# Fitting a nanobody to a Paenibacillus DNA ligase

The surface covered by this nanobody is a hydrophobic patch with a largely acidic rim, formed by a helical stretch, a strand and neighbouring loops. It belongs to an ATP-dependent DNA ligase from Paenibacillus, of which the sequence may be one domain. All structures and binding effects here are inferred by computation, not observed in experiments.

Target sequence: MKIKNFKTIDAIILGYRTEPQFGLVLGLHFKTVRYKPVGIVEFGFRVDDKRAFLEIAKQIQTRIDKKTYWIEPMLCCQIQYLERTDQHQLRTTIFKGFLFDKDPENCYWTY

Starting nanobody: QVQLVESGGGLVQAGGSLRLSCAASGLTSSLKTTGWFRQAPGKEREFVAAILGGRLTLYADSVKGRFTISRDNSKNTQYLQMNSLKPEDTAVYYCAAGSSGLGLRARDFDYWGQGTQVTVSS

This is the structural model for those sequences.
Amino acid sequence: MKIKNFKTIDAIILGYRTEPQFGLVLGLHFKTVRYKPVGIVEFGFRVDDKRAFLEIAKQIQTRIDKKTYWIEPMLCCQIQYLERTDQHQLRTTIFKGFLFDKDPENCYWTY
Amino acid sequence: QVQLVESGGGLVQAGGSLRLSCAASGLTSSLKTTGWFRQAPGKEREFVAAILGGRLTLYADSVKGRFTISRDNSKNTQYLQMNSLKPEDTAVYYCAAGSSGLGLRARDFDYWGQGTQVTVSS
Repeated sequence: MKIKNFKTIDAIILGYRTEPQFGLVLGLHFKTVRYKPVGIVEFGFRVDDKRAFLEIAKQIQTRIDKKTYWIEPMLCCQIQYLERTDQHQLRTTIFKGFLFDKDPENCYWTY
Repeated sequence: QVQLVESGGGLVQAGGSLRLSCAASGLTSSLKTTGWFRQAPGKEREFVAAILGGRLTLYADSVKGRFTISRDNSKNTQYLQMNSLKPEDTAVYYCAAGSSGLGLRARDFDYWGQGTQVTVSS
């Protein structure tokens, strides 16, 4: 029997994409770089998550760039993932829920 | 659990201002979203404004730039400052709160006040 050991992190939502499928662009803070993109989560959304998120995201969109809808980084989410790459990307990400009370200033890439 | 009581409604001429208050009591620490809805006679209850997580303020397009939602945590009270009022703002205004879920539809909110009438005359 093979057991996958997912890890959890709280990440900032920097933006979203609708093509080729719905996904959230995730951000974290590093010692010298803030709001750094660290991956995209495309799986784990419940049926209503997309609708609810988009209702809010439209109000805080800042720009559109190469099919990414960037937003004010005021929302956080909990993410499961299997591994981190040497390029500081989260791999095999699964969305676990929005974090209403999480302060985006407190979402750090912890080693 | 949670009780919400609105106040501050009334009659005002177009172009005028009102400030609505909503006092919350009970297990308020469980609340994640607070906001305002309104319902005009013969119409569906519609979203006006909300505060998510005490940080992110959101508004219906029809009120952006005219209405401001805020909260005083020391009093467990939220406010809706309504400026540049128009006759179409006439409605019963309801304070609402939710303890889970991300969403701005009436069904996404768990607790409701009794409503306060706002009437804007031309």

Numbering runs sequentially along each chain rather than following an antibody scheme. Each mutant is made from, and compared with, the working design, meaning the best so far.

## 1. Gly101Arg

Q: What does Gly101Arg do in the binder's CDR3?

A: Predicted binding is improved, and this becomes the working design. Like glycine, the arginine only grazes target Phe100, though it also brushes target Asp48. Binder Arg105 trades its salt bridge with that aspartate for packing against target Glu55. These contacts do not clearly explain the gain.

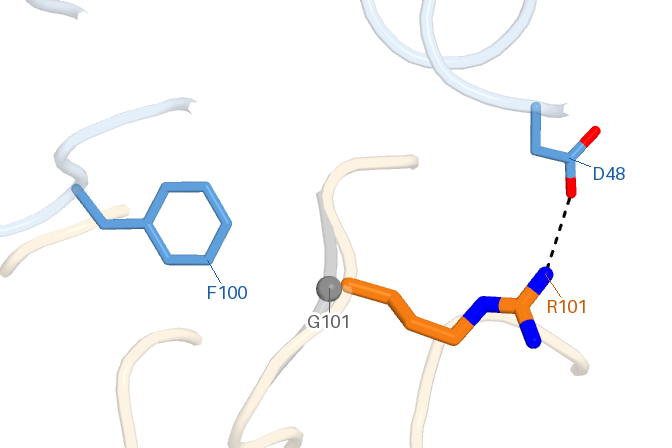
Gly101Arg beside target Asp48 and Phe100, with the old side chain gray, the new one orange and target residues blue. In every panel, a dashed line is a polar contact in that particular model; the discussion ignores those that don't recur across predictions.

## 2. Arg101Lys + Asp108Tyr

Q: How does the CDR3 pair Arg101Lys + Asp108Tyr fare?

A: It is predicted to be harmful and is dropped. Tyrosine removes a salt bridge to target Arg51, while lysine no longer brushes target Asp48. Binder Leu102 also loses its packing against target Ala52 and Phe53. Either substitution could be responsible.

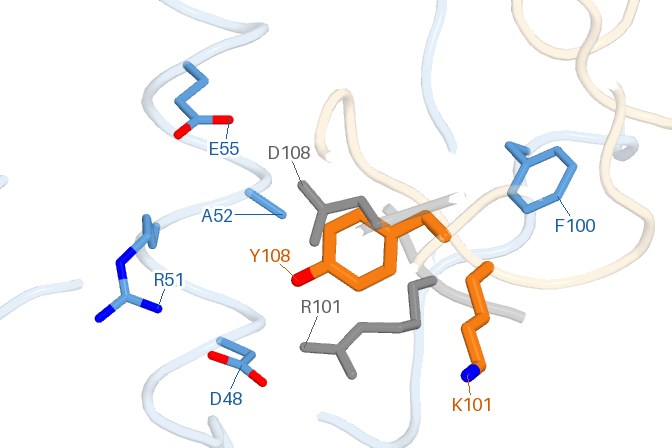
Arg101Lys + Asp108Tyr with target Asp48, Arg51, Ala52, Glu55 and Phe100.

## 3. Gly53Trp + Leu102Phe

Q: What follows from adding two aromatic side chains, Gly53Trp + Leu102Phe?

A: Predicted binding is greatly reduced, so neither is kept. Phenylalanine retains leucine's hydrophobic partners, and tryptophan settles against target Leu75 and Phe100. However, binder Leu56 and Lys32, respectively, lose their packing on those residues, suggesting that the added bulk displaces existing contacts.

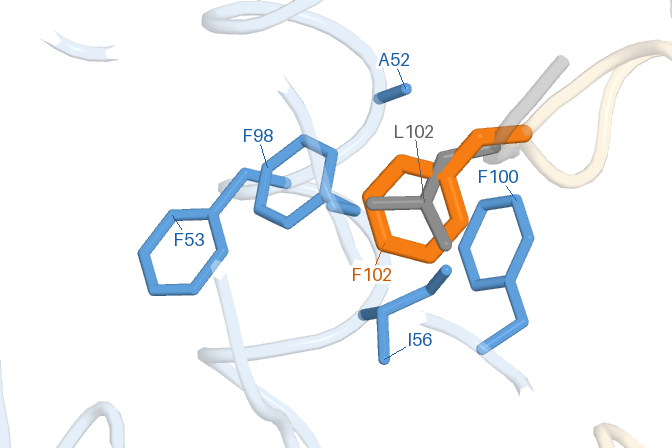
Leu102Phe among target Ala52, Phe53, Ile56, Phe98 and Phe100.

## 4. Leu52Ile + Ser100Gly

Q: What is the effect of Leu52Ile + Ser100Gly?

A: The pair is predicted to be helpful and joins the working design. Binder residue 52 moves its packing from target Ile56 to Phe100, whose ring may suit isoleucine's branching. Binder residue 100 only skims that ring before and after. Neither substitution can be credited alone.

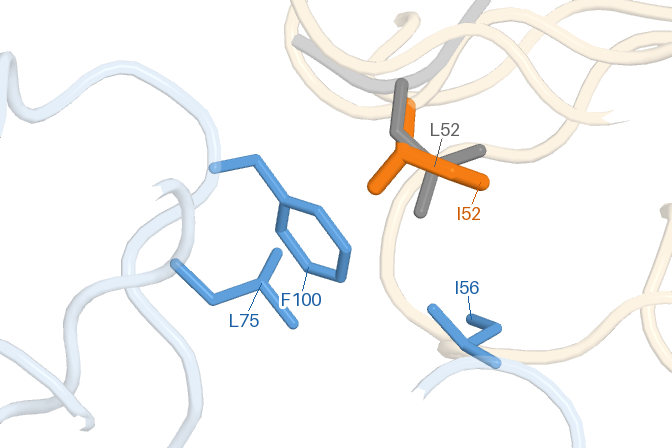
Leu52Ile with target Ile56, Leu75 and Phe100.

## 5. Leu58Ala + Leu102Lys

Q: What happens when Leu58Ala + Leu102Lys replaces two leucines?

A: Predicted binding is sharply reduced, and both leucines stay. Alanine gives up packing against target Ile56 and Gln59. Lysine leaves the hydrophobic cluster to hydrogen-bond with target Gln78, and the nanobody shifts. The cost of burying a charge probably contributes.

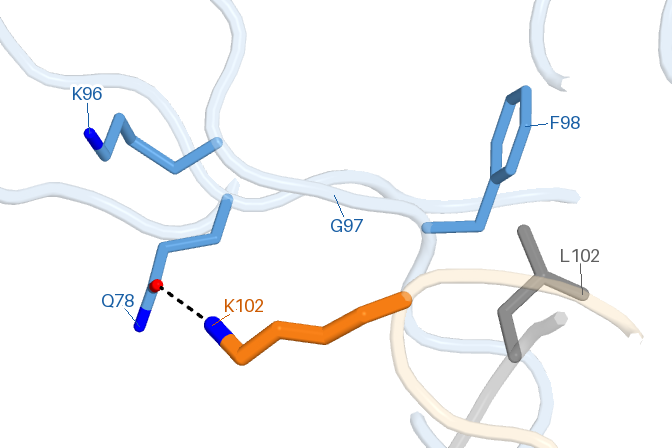
Leu102Lys near target Gln78, Lys96, Gly97 and Phe98, with the old binder overlaid on the new pose.

## 6. Gly53Thr

Q: How does CDR2 respond to Gly53Thr?

A: This substitution is predicted to be harmful and is set aside. Threonine rests against target Phe100, which glycine hardly reaches, but binder Arg55 and Leu56 lose their packing on target Asp103 and Leu75, respectively. The loop, as it stands, may accommodate a side chain here poorly.

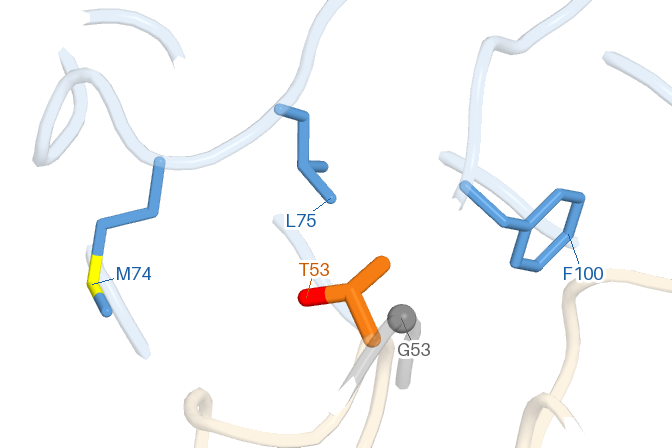
Gly53Thr beside target Met74, Leu75 and Phe100.

## 7. Arg101Tyr

Q: What comes of exchanging a charge for a ring with Arg101Tyr?

A: Predicted binding is greatly reduced, so arginine remains. In the current working design it forms a salt bridge with target Asp48, whereas tyrosine merely brushes target Phe98 and Phe100. Binder Lys32 and Thr33 also lose their packing on the latter. A positive charge seems to suit this acidic edge.

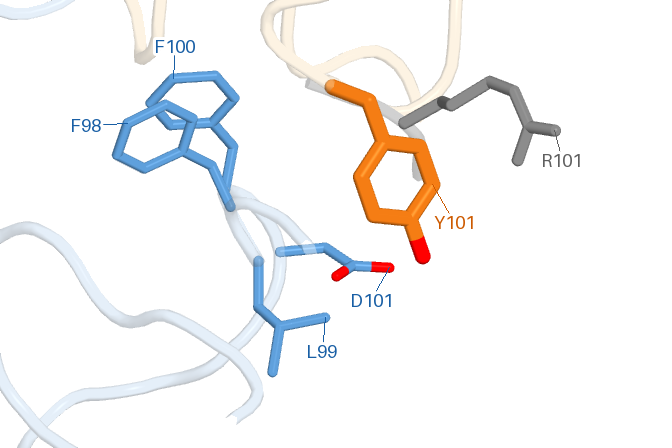
Arg101Tyr near target Phe98, Leu99, Phe100 and Asp101, with the old binder overlaid on the new pose.

## 8. Arg55Leu + Arg105Asp

Q: Where does Arg55Leu + Arg105Asp lead?

A: The mutant is predicted to be very harmful and is discarded. Leucine loses arginine's hydrogen bond to the backbone of target Lys102 and its packing on target Asp103 and Pro104. Aspartate forfeits the salt bridge to target Glu55, and the binder repositions, plausibly because two rim anchors go at once.

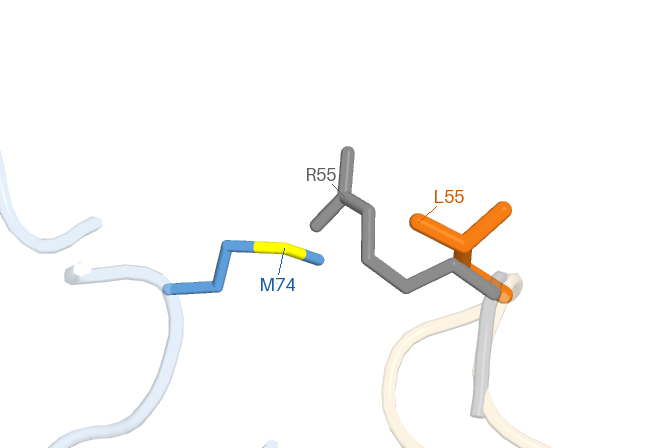
Arg55Leu near target Met74, with the old binder overlaid on the new pose.

## 9. Thr33Ser

Q: What does removing a methyl group with Thr33Ser do in CDR1?

A: Predicted binding is essentially unchanged, and the working design keeps threonine. Serine loses the packing against target Phe100, so that contact appears dispensable.

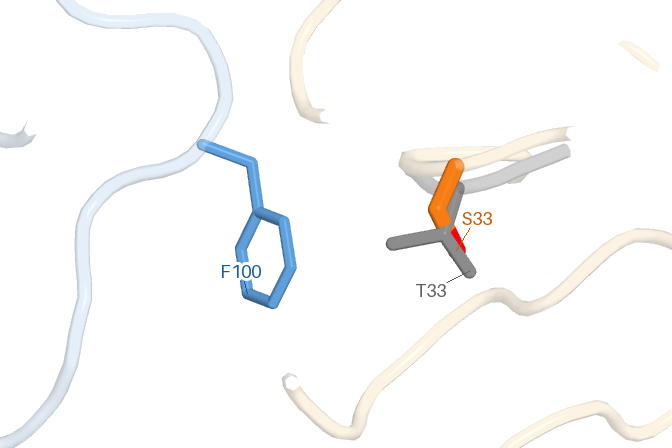
Thr33Ser beside target Phe100.

## 10. Gly100Ser + Arg107Ser

Q: How do two serines, Gly100Ser + Arg107Ser, affect the design?

A: They are predicted to be harmless but are not adopted. Binder residue 100 still skims target Phe100. Losing binder Arg107 removes both a salt bridge to target Asp48 and a likely repulsion from target Arg51, effects that may cancel.

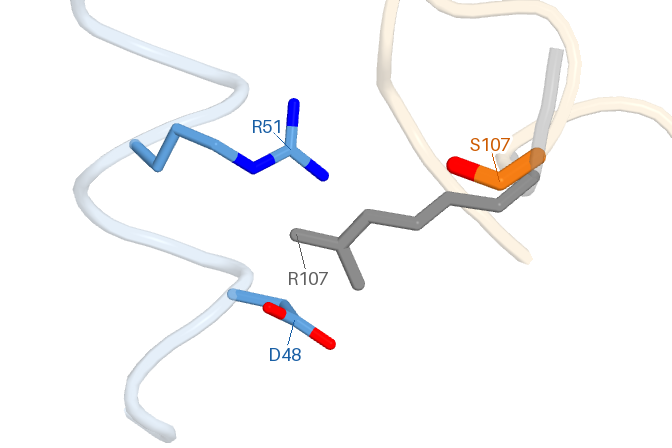
Arg107Ser with target Asp48 and Arg51.

## 11. Thr33Phe + Arg101Gly

Q: What results from Thr33Phe + Arg101Gly?

A: A large reduction in predicted binding rules the pair out. Neither new residue holds a lasting contact, so packing on target Phe100 and a salt bridge to target Asp48 disappear. Binder Arg107 loses its own bridge to that aspartate. This fits a role for binder Arg101, though the phenylalanine may share the blame.

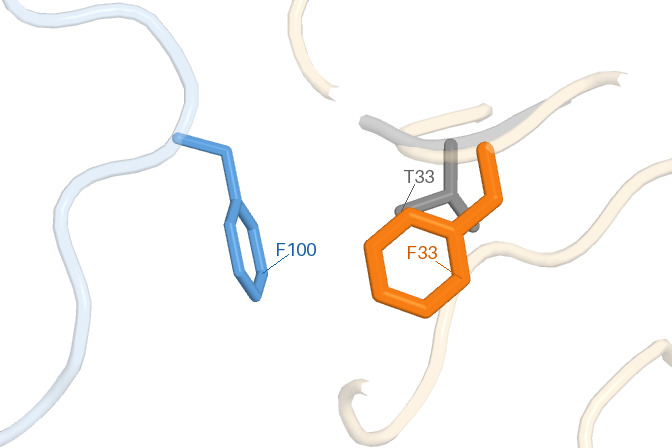
Thr33Phe near target Phe100.

## 12. Thr34Ser

Q: How does Thr34Ser in CDR1 compare?

A: It leaves predicted binding about unchanged and is not carried forward. Neither side chain consistently touches the target, which probably explains the tolerance.

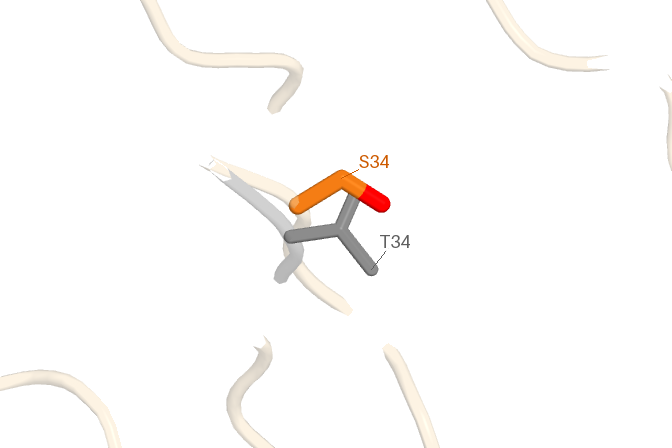
Thr34Ser, with no target residue close enough to draw.

## 13. Arg55Gly

Q: What happens when Arg55Gly removes a CDR2 side chain?

A: Predicted binding is reduced, and arginine is retained. Glycine only grazes target Met74, giving up the contacts with target Lys102, Asp103 and Pro104. Salt bridges from CDR3 also rearrange. Reaching this target loop seems to take a long, polar side chain.

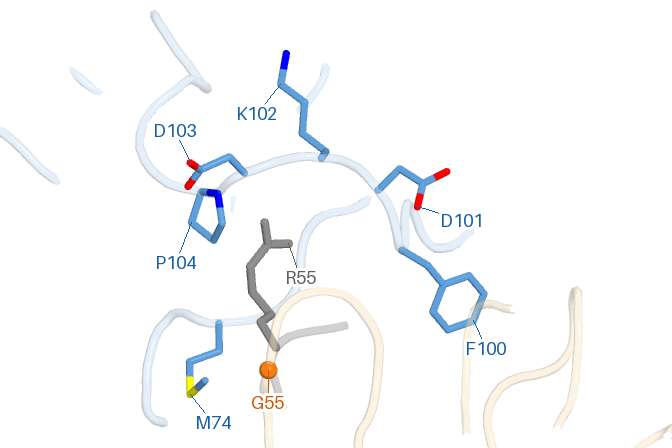
Arg55Gly with target Met74 and the stretch from Phe100 to Pro104.

## 14. Gly53Thr + Gly54Pro

Q: What does Gly53Thr + Gly54Pro do in place of two adjacent glycines?

A: Predicted binding is improved, and both enter the working design. Threonine packs against target Phe100 and hydrogen-bonds to the backbone of target Met74. Binder Arg55 swaps its hydrogen bond for a salt bridge to target Asp103, and binder Leu102 gains contact with target Leu75.

Proline scarcely touches the target, yet it is the only difference from mutant 6. It may restrict the loop to a shape that positions threonine well, although its effect alone is untested.

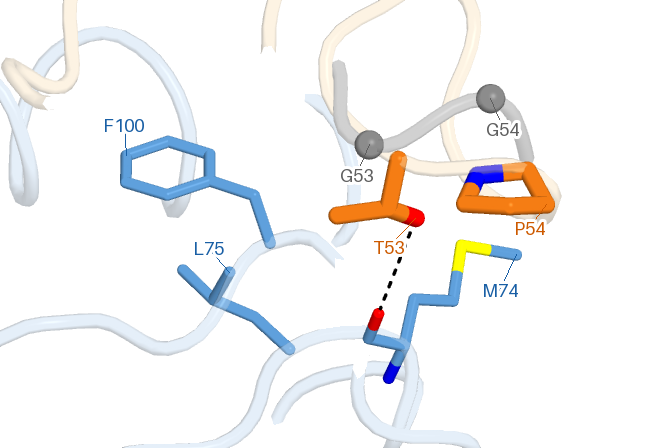
Gly53Thr + Gly54Pro beside target Met74, Leu75 and Phe100.

## 15. Leu58His + Gly103Ile

Q: How does Leu58His + Gly103Ile fare along the target's helical stretch?

A: It is predicted to be strongly harmful and is rejected. Histidine keeps leucine's partners and adds a hydrogen bond to target Gln59, while isoleucine just brushes target Ala52. Binder Arg105 and Asp108, however, lose their salt bridges to target Glu55 and Arg51, which may outweigh the new contacts.

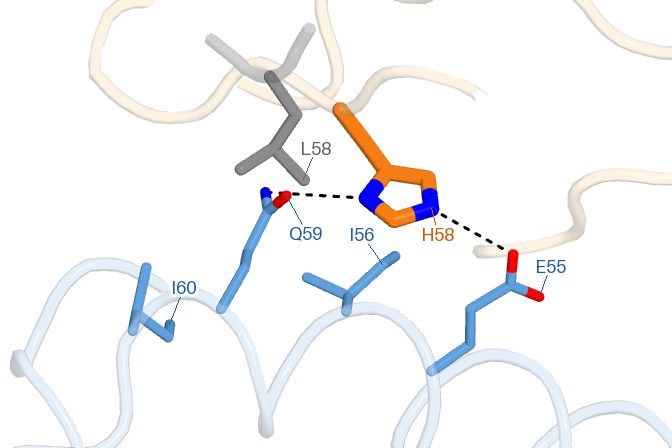
Leu58His with target Glu55, Ile56, Gln59 and Ile60.

## 16. Gly100Pro + Arg107Ser

Q: What does Gly100Pro + Arg107Ser do in CDR3?

A: Predicted binding is reduced, so the working design stands. Proline lies against target Phe100, but binder Ile52 loses its packing there, and serine again drops the bridge to target Asp48. Comparison with mutant 10 points to proline, perhaps because it constrains CDR3 unfavorably.

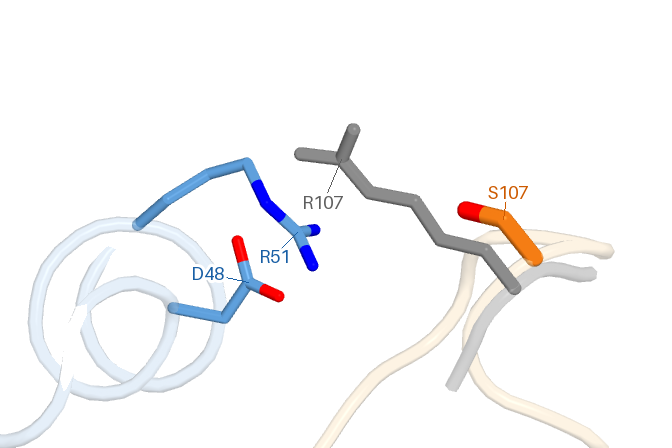
Arg107Ser near target Asp48 and Arg51.

## The resulting design

The best design is mutant 14, carrying Leu52Ile + Gly53Thr + Gly54Pro + Ser100Gly + Gly101Arg. Its predicted binding is greatly improved over the start, and its interface is modelled with confidence.

Final sequence: QVQLVESGGGLVQAGGSLRLSCAASGLTSSLKTTGWFRQAPGKEREFVAAIITPRLTLYADSVKGRFTISRDNSKNTQYLQMNSLKPEDTAVYYCAAGSGRLGLRARDFDYWGQGTQVTVSS

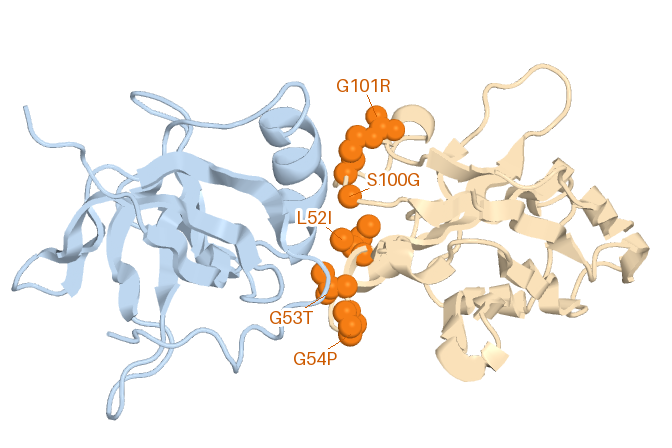
The whole final complex, with the target pale blue, the binder pale orange and side chains that differ from the start as orange spheres.

## What this target wants from a binder

The predictions favor an aliphatic centre. Binder Leu102 sits among target Ala52, Phe53, Ile56, Leu75, Phe98 and Phe100, with binder Leu56, Leu58 and Leu104 extending the hydrophobic cover. Binder Lys32, Ile52 and Thr53 gather around target Phe100, with threonine favored only alongside binder Pro54.

At the rim, they favor complementary charges: binder Lys32, Arg55 and Arg105 pair with target Asp101, Asp103 and Glu55, and binder Asp108 with target Arg51. Arginine is also preferred at binder position 101, although its salt bridge is not a steady feature of the final interface.

The predictions argue against losing the arginines at binder positions 55 and 101, or placing proline at 100. On the weaker evidence of paired substitutions, they also disfavor charge or aromatic bulk in the centre, and extra contacts gained at the expense of the rim's salt bridges.